# Interface chemistry of a minibinder against ribonuclease VapC12

The site addressed on ribonuclease VapC12, from Actinomycetes, posed a problem of mixed chemistry. Its helices and loops placed nonpolar side chains beside charged residues and exposed backbone groups, so a binder had to cover hydrophobic surface while leaving polar atoms with a partner or with access to water.

The target sequence was: MIVLDASAAVELMLTTPAGAAVARRLRGETVHAPAHFDVEVIGAIRQAVVRQLISDHEGLVVVVNFLSLPVRRWPLKPFTQRAYQLRSTHTVADGAYVALAEGLGVPLITCDGRLAQSHGHNAEIELVA

The starting design, a minibinder of 73 residues, was: PTRADYEAAFREVFADEPDVELVDPGDPSLDTLGYRDPDGRVHEFPLIAYPDSSAREMMEYQFDLFELYFGRR

Predicted structure:
């Protein structure tokens, strides 16, 4: 059981070298994410199209593939107070991932080095590269 | 890698999956490949080339994704 953040999911869905490491790390795991996960990932896929890393059609294909990925989504409300408590070192969005990982007692998988090196919380954050 | 390179790599990597078939995604001008899964659903994925990436490595990646979709359900 793991919590997956948007950075790792984007690497996975764009089939990057880091995404290959994410795919291997997810073997045998149930994947969890907070509800804003979808907006963050779809926004990043859109930016990949805007930056011409992928075509318009490829972006649509990647969105469909992302929505097929087996992820359990969690409502934000139970984690909002904890995310706010983390505001001095984390964005509220990142704080929600950390709060979910703390609440489930499971690792947060990320490709974001700054999040992986963060402190002031009780989550195990695992950098995948 | 050419489209033919990707297709050959797919057949090698998926050789032990007889219920998974390469399919034409309907537009050969697109940089995508498709396969039919054991449930009969067609999956399309983009063929994104990164520096020093091979067609074999891409298809091994797609196999890992295939296992995430079907090996854990």
């Amino acid at each position: 059981m793991i919590v997956l953040d948007a950075s790792a999911a984007v690497e996975l869905m764009l089939t990057t070298p880091a995404g290959a490491a994410v795919a291997r790390r997810l073997r045998g795991e149930t994947v969890h994410a907070p509800a804003h996960f979808d907006v963050e990932v779809i926004g990043a896929i859109r930016q990949a199209v805007v930056r011409q890393l992928i075509s318009d059609h490829e972006g649509l294909v990647v969105v469909v593939n992302f929505l097929s990925l087996p992820v359990r989504r969690w409502p934000l409300k139970p984690f909002t107070q904890r995310a706010y408590q983390l505001r001095s070192t984390h964005t509220v969005a990142d704080g929600a991932y950390v709060a979910l990982a703390e609440g489930l007692g499971v690792p947060l998988i990320t490709c974001d080095g700054r999040l992986a090196q963060s402190h002031g919380h009780n989550a195990e954050i695992e950098l995948v590269a | 890698p050419t489209r033919a390179d990707y297709e050959a790599a797919f057949r090698e990597v998926f050789a032990d999956e007889p219920d998974v078939e390469l399919v034409d995604p309907g537009d050969p001008s697109l940089d995508t490949l498709g396969y039919r899964d054991p449930d009969g659903r067609v999956h399309e994925f983009p063929l994104i080339a990164y520096p020093d990436s091979s067609a074999r490595e891409m298809m091994e990646y797609q196999f890992d994704l295939f296992e995430l979709y079907f090996g854990r359900r």

All structures were predicted and all changes in binding were estimated from them by a computational model, with nothing measured. A script derived each candidate from the incumbent, the best design up to that point. Residues belong to the binder unless marked as the target's.

Initially, the binder's second helix lay across target L12, T15, A20 and R27 and reached target S68 to P70. Its third strand met the target helix bearing H57 to N65, and the following loop covered target L14 to P17.

## The binder loops

The first candidate carried D27->E, at a loop position with no stable contact to the target. It scored level with the starting design and was not retained. The glutamate found no partner either, so the extra methylene probably just moved the same charge within solvent.

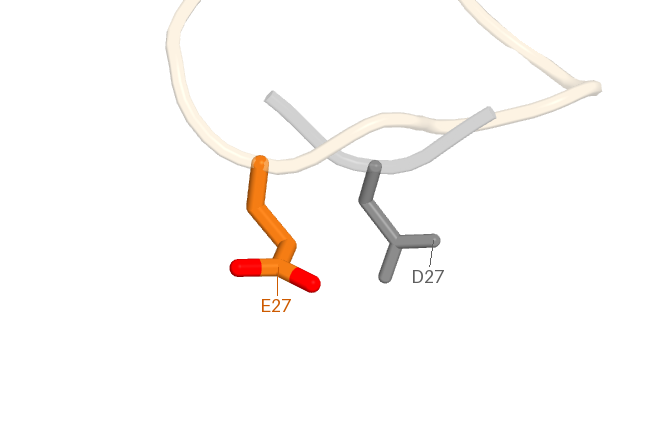
The D27->E site, with the old side chain in gray and the new in orange; target residues, blue in the close-ups, are here too distant to be drawn. In every panel, a dashed line is a polar contact in that particular model; the description keeps to bonds found in a majority of the models.

The replacement S53->Q altered another loop residue that lacked a consistent partner. It was computed to be favorable, and this candidate became the incumbent. Q53 grazed target T15, while Y69 lost its contact with target P70. The longer side chain may have helped by reaching the target loop, although so light a contact explained little.

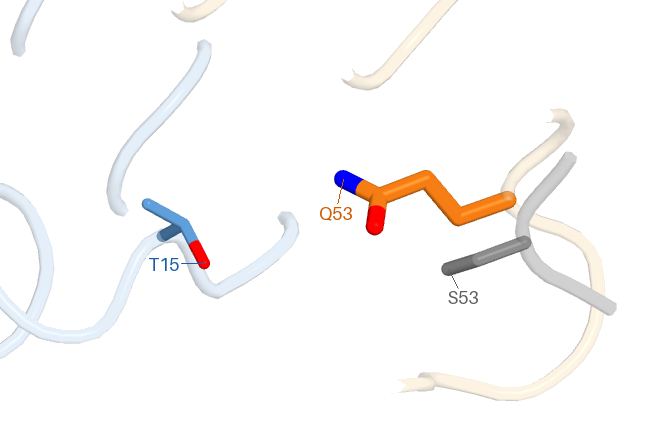
S53->Q beside target T15.

## The second helix and its flanking contacts

Y61->I removed a tyrosine that hydrogen-bonded to the backbone of target E11, L12 and G19 and lay against target L12, T15, G19 and A20. The candidate was predicted to bind far better and was carried forward. I61 touched only target T15 and A20, but D64 now met target A23, and L68 met target P70. A compact aliphatic side chain plausibly let the whole helix settle against the target, a gain that outweighed the lost hydrogen bonds.

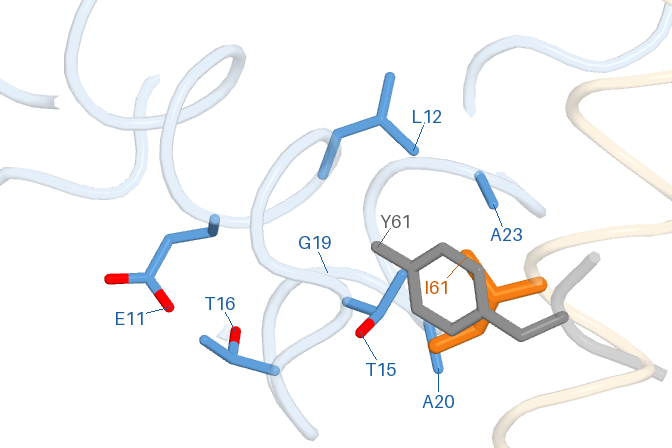
Y61->I among target E11, L12, T15, G19 and A20.

In D31->Y + P46->A + D64->N + L68->A, the outgoing D31 had brushed target E58, and P46 had rested on target E58 and V62. D64 had contacted target A23 and formed a salt bridge with target R27, while L68 had covered target L26 and P70. This combination scored far below the incumbent, and no reliable binding geometry emerged. Shrinking two nonpolar side chains while neutralizing a charge probably weakened several regions at once, but no single replacement could be blamed.

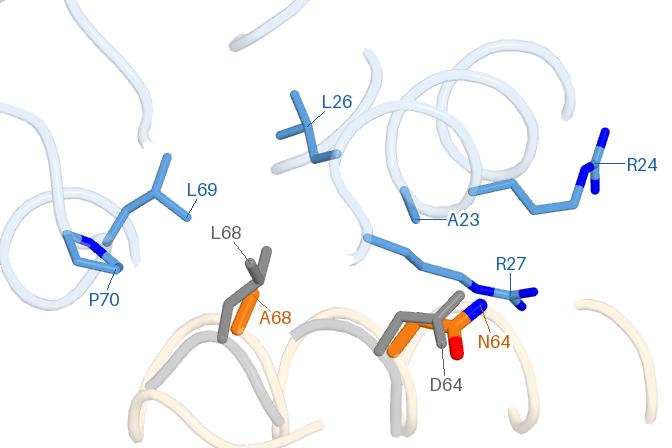
L68->A and D64->N laid onto the earlier design's pose, near target A23, L26, R27 and P70.

The next candidate was L30->M + Y50->R + I61->Y + Y69->F. L30 had touched target H57, and I61 target T15 and A20. Y50 had bonded to the backbone of target L14 and covered target T15 to P17, while Y69 had bonded to the backbone of target N65 and covered target S68 and L69. The set was computed to be strongly unfavorable. M30 had no lasting contact, R50 made backbone hydrogen bonds but left target P17, and F69 lacked the hydroxyl needed for its bond. With tyrosine back at 61, the contacts that D64 and L68 had gained disappeared, supporting the inference that this ring hindered the seating of the helix.

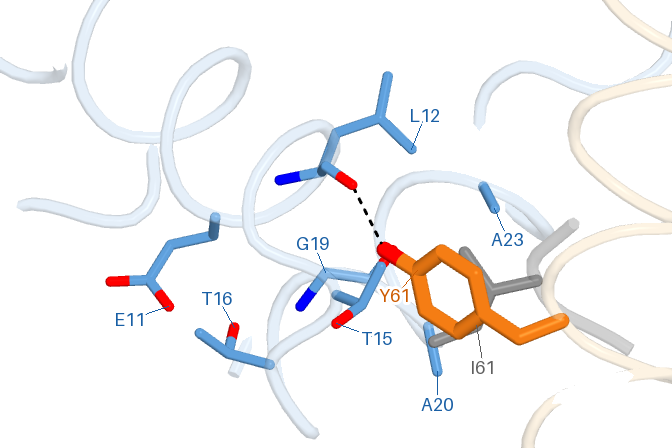
I61->Y with target L12, T15, G19, A20 and A23.

D27->E + D31->N + T32->I + M58->F changed the unpartnered D27, two residues in marginal contact with target E58, and a methionine lying on target T15. It scored above the incumbent and took its place. I32 packed against target E58, and F58 retained target T15. Elsewhere Q53 reached target P17, I61 reached target G19 and Q62 hydrogen-bonded to target T15, although L30 and E44 lost contacts around target H57. Closer packing and the removal of a negative charge near target E58 may both have contributed; only D27->E had been tested alone, without effect.

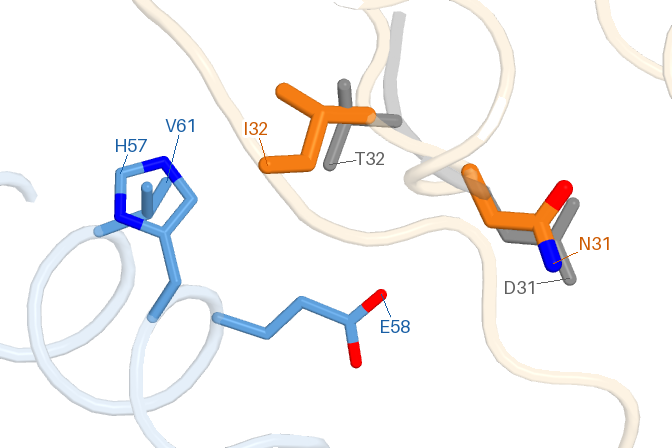
T32->I and D31->N facing target H57, E58 and V61.

Before Q53->K + I61->F + Y69->I, Q53 had bonded to the backbone of target T15 and touched target P17. I61 had sat on target T15, G19 and A20, and Y69 had engaged target N65, S68 and L69. Predicted binding was far worse. K53 kept only the hydrogen bond, I69 kept only target S68, and F61 added target L12. I48, Q62 and D64 lost their contacts with target L53, T15 and A23, respectively. The last of these losses echoed tyrosine at 61 and suggested that an aromatic ring was again too bulky.

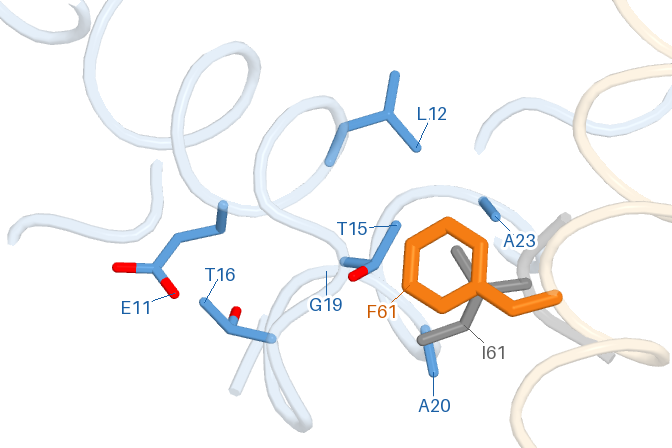
I61->F against target L12, T15, G19 and A20.

I61->L + D64->Y + Y69->W stayed within the helix, changing those same residues at 61 and 69 along with the aspartate paired with target R27. The candidate scored below the incumbent. L61 preserved the isoleucine's contacts, and Y64 lay against target A23 and R27, exchanging the salt bridge for a bond to the backbone of target A23. W69 bonded to the backbone of target S68 but left target L69, and L68 lost target L26. The larger rings may have disturbed this end of the helix, although a cost from leucine could not be excluded.

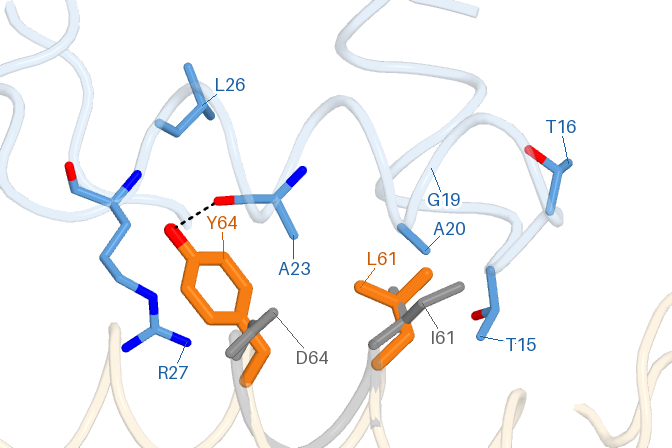
I61->L and D64->Y along target T15, G19, A20, A23 and R27.

The residues affected by I32->L + F58->L + L68->M + Y69->E had contacted, in order, target E58, target T15, target L26 and P70, and the target patch of N65, S68 and L69. The computed effect was unfavorable. L32 shifted to target V61 and M68 to target L69 and P70, while L58 and E69 made only glancing contact. I61 lost target G19, and Q62 its hydrogen bond. Reduced coverage after the removal of two aromatic rings was a likely cause.

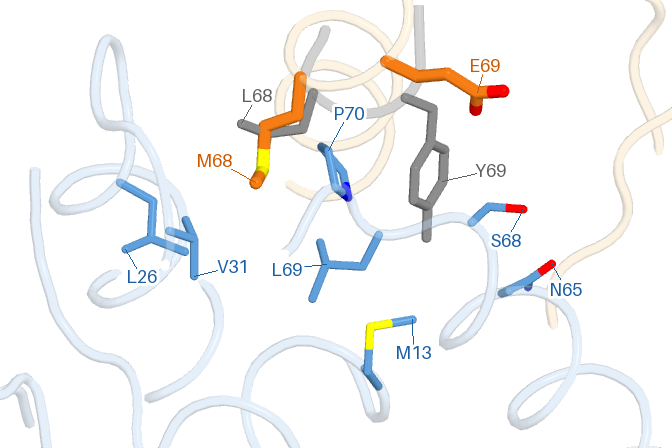
L68->M and Y69->E near target L26, N65, S68, L69 and P70.

## The third strand, the adjoining loop and the helix

F45->T + Y50->L + F58->Y replaced three aromatic residues. F45 had skimmed target V61 and N65, Y50 had spanned target L14 to P17, and F58 had rested on target T15. The candidate was predicted to bind far worse and could not be placed on the target with confidence. Leucine offered neither the hydroxyl nor the flat face of Y50, making it a reasonable suspect, though the other replacements may have contributed.

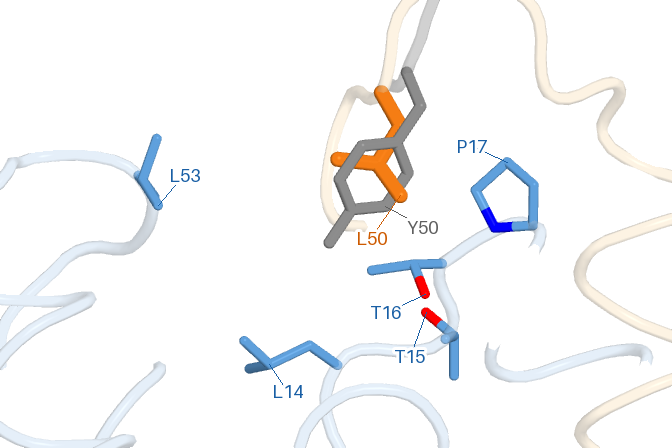
Y50->L with target L14, T15, T16, P17 and L53.

F63->L concerned a helix residue with no persistent target contact. It was computed to be about neutral, and the incumbent stood. L63 also stayed out of the interface, which presumably explained the tolerance.

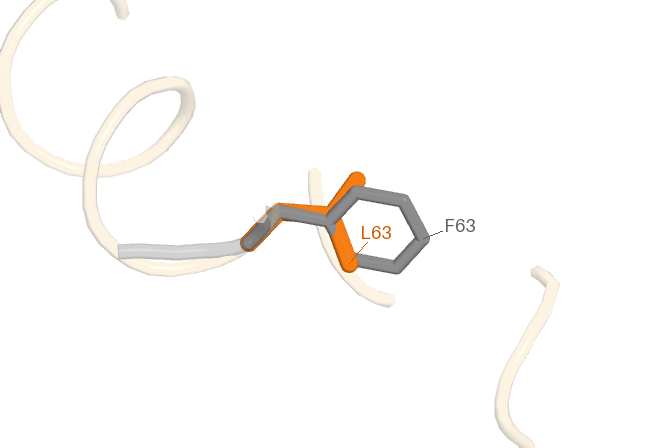
F63->L, with no target residue near enough to be drawn.

With I32->V + F45->M + Y50->I + L65->W, positions 45 and 50 changed again, together with I32 on target E58 and L65 on target L12. The result scored far below the incumbent, and its binding mode was uncertain. Once more an aliphatic residue at 50 could not supply the tyrosine's hydrogen bond, and tryptophan may have been too large for the space at target L12. Neither explanation was tested separately.

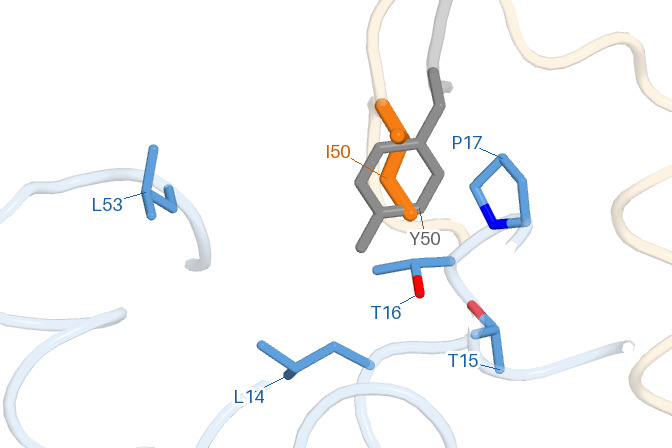
Y50->I with target L14 to P17 and target L53.

The single replacement D64->F removed the aspartate that touched target A23 and paired with target R27. Predicted binding was essentially unchanged, so D64 was kept. F64 spread across target L12, A23, L26 and R27, and E67 took over the salt bridge, while L68 lost target L26. Gains and losses apparently cancelled, which suggested that the acidic partner of target R27 need not sit at position 64.

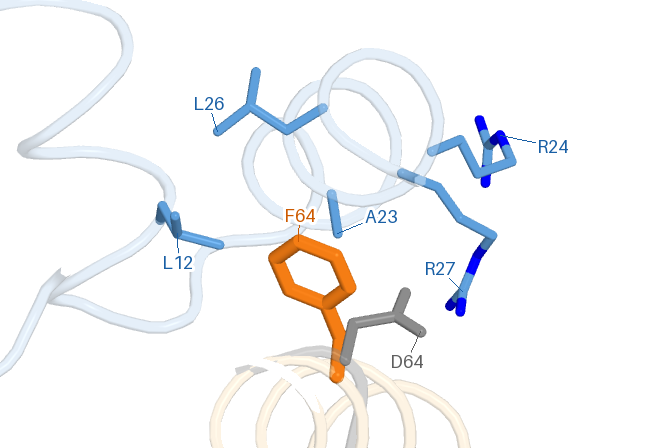
D64->F among target L12, A23, R24, L26 and R27.

In L30->T + F45->L + F58->P + Y69->E, the outgoing L30 no longer had a regular partner, and F45 had only skimmed target V61 and N65. F58 had covered target T15, and Y69 had held target N65, S68 and L69. The combination was computed to be highly unfavorable. T30 and L45 made no lasting contact, P58 scarcely reached target T15, and E69 only brushed target P70. I48, Q53 and Q62 also lost contacts. Proline, which lacks a backbone amide hydrogen, may have distorted the helix and compounded the loss of the tyrosine.

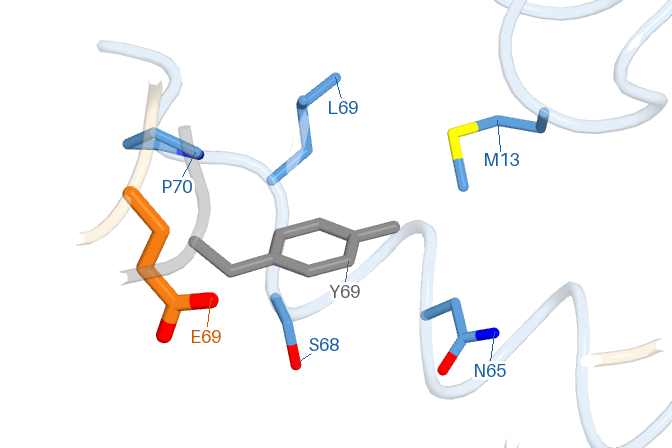
Y69->E near target M13, N65, S68, L69 and P70.

## The rim and the center of the interface

G26->E + E27->I + F70->Q replaced three residues, none of which had consistently touched the target. The candidate was predicted to bind better and became the incumbent. I27 lay against target H57, whereas E26 and Q70 remained unengaged. Nonpolar contact with the histidine ring, which neither aspartate nor glutamate had made, was the most visible explanation, but indirect effects of the other two replacements remained possible.

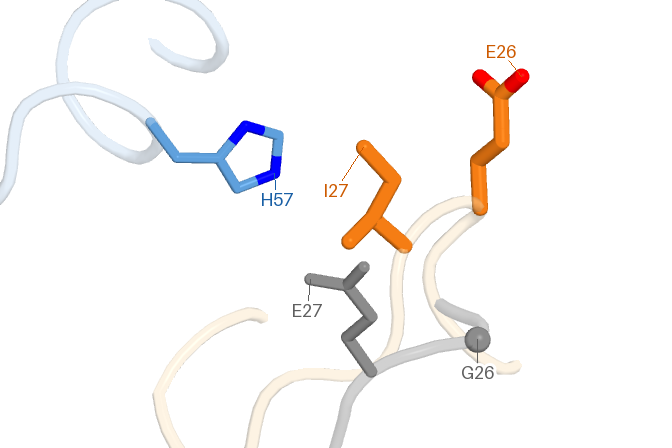
E27->I and G26->E near target H57, with the old binder laid onto the new pose.

Ahead of I32->A + H43->Y + I61->Y + Y69->F, I32 had met target E58 and H43 had grazed target N65 and S68. I61 had fitted against target T15, G19 and A20, while Y69 had hydrogen-bonded to target N65 and covered target S68 and L69. This candidate scored far below the incumbent and yielded no trustworthy arrangement of the complex. The earlier single replacement at 61 implicated the returning tyrosine, perhaps aggravated by lost packing at 32 and the missing hydroxyl at 69.

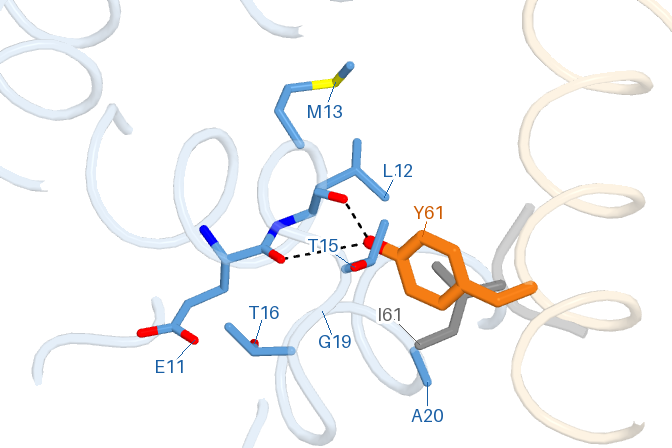
I61->Y surrounded by target E11, L12, M13, T15, G19 and A20.

## The interface as a whole

The best design overall was the candidate produced by G26->E + E27->I + F70->Q. Relative to the start it carried G26->E + D27->I + D31->N + T32->I + S53->Q + M58->F + Y61->I + F70->Q. It scored far above the starting design, and its interface was predicted with confidence.

Its sequence was: PTRADYEAAFREVFADEPDVELVDPEIPSLNILGYRDPDGRVHEFPLIAYPDQSAREFMEIQFDLFELYQGRR

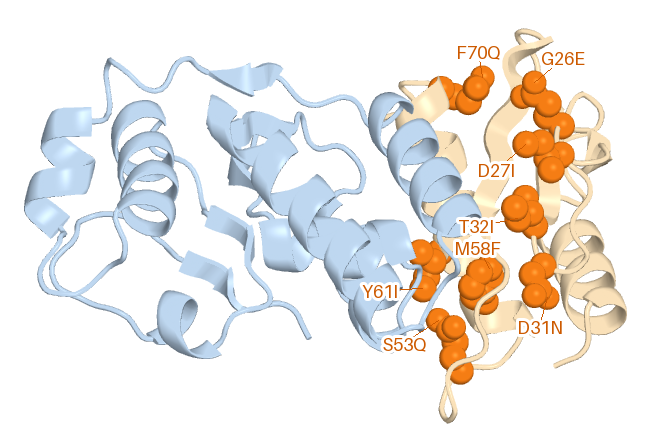
The final complex, with the target in pale blue, the binder in pale orange and the side chains that differ from the start as orange spheres.

The predictions most clearly favored a compact aliphatic residue, isoleucine, at position 61 against target T15, G19 and A20. Around target T15 they favored glutamine at 53 and tyrosine at 50, both hydrogen-bonded to target backbone, supported by F58 and Q62. Farther along the helix, the preferred designs kept leucines at 65 and 68 for target L12, L26 and P70, and a tyrosine at 69 that combined packing with a hydrogen bond to target N65. Position 64 accepted aspartate or phenylalanine, with target R27 finding an acidic partner in both cases. On the other flank, nonpolar side chains at 27, 32, 46 and 48 covered the target surface from L53 to V62.

The predictions argued against tyrosine at 61, and probably against other aromatic rings there. With less certainty, because these replacements came only in groups, they also disfavored giving up the tyrosine at 50 or 69, trimming P46 or L68 to alanine, and placing proline at 58 or tryptophan at 65.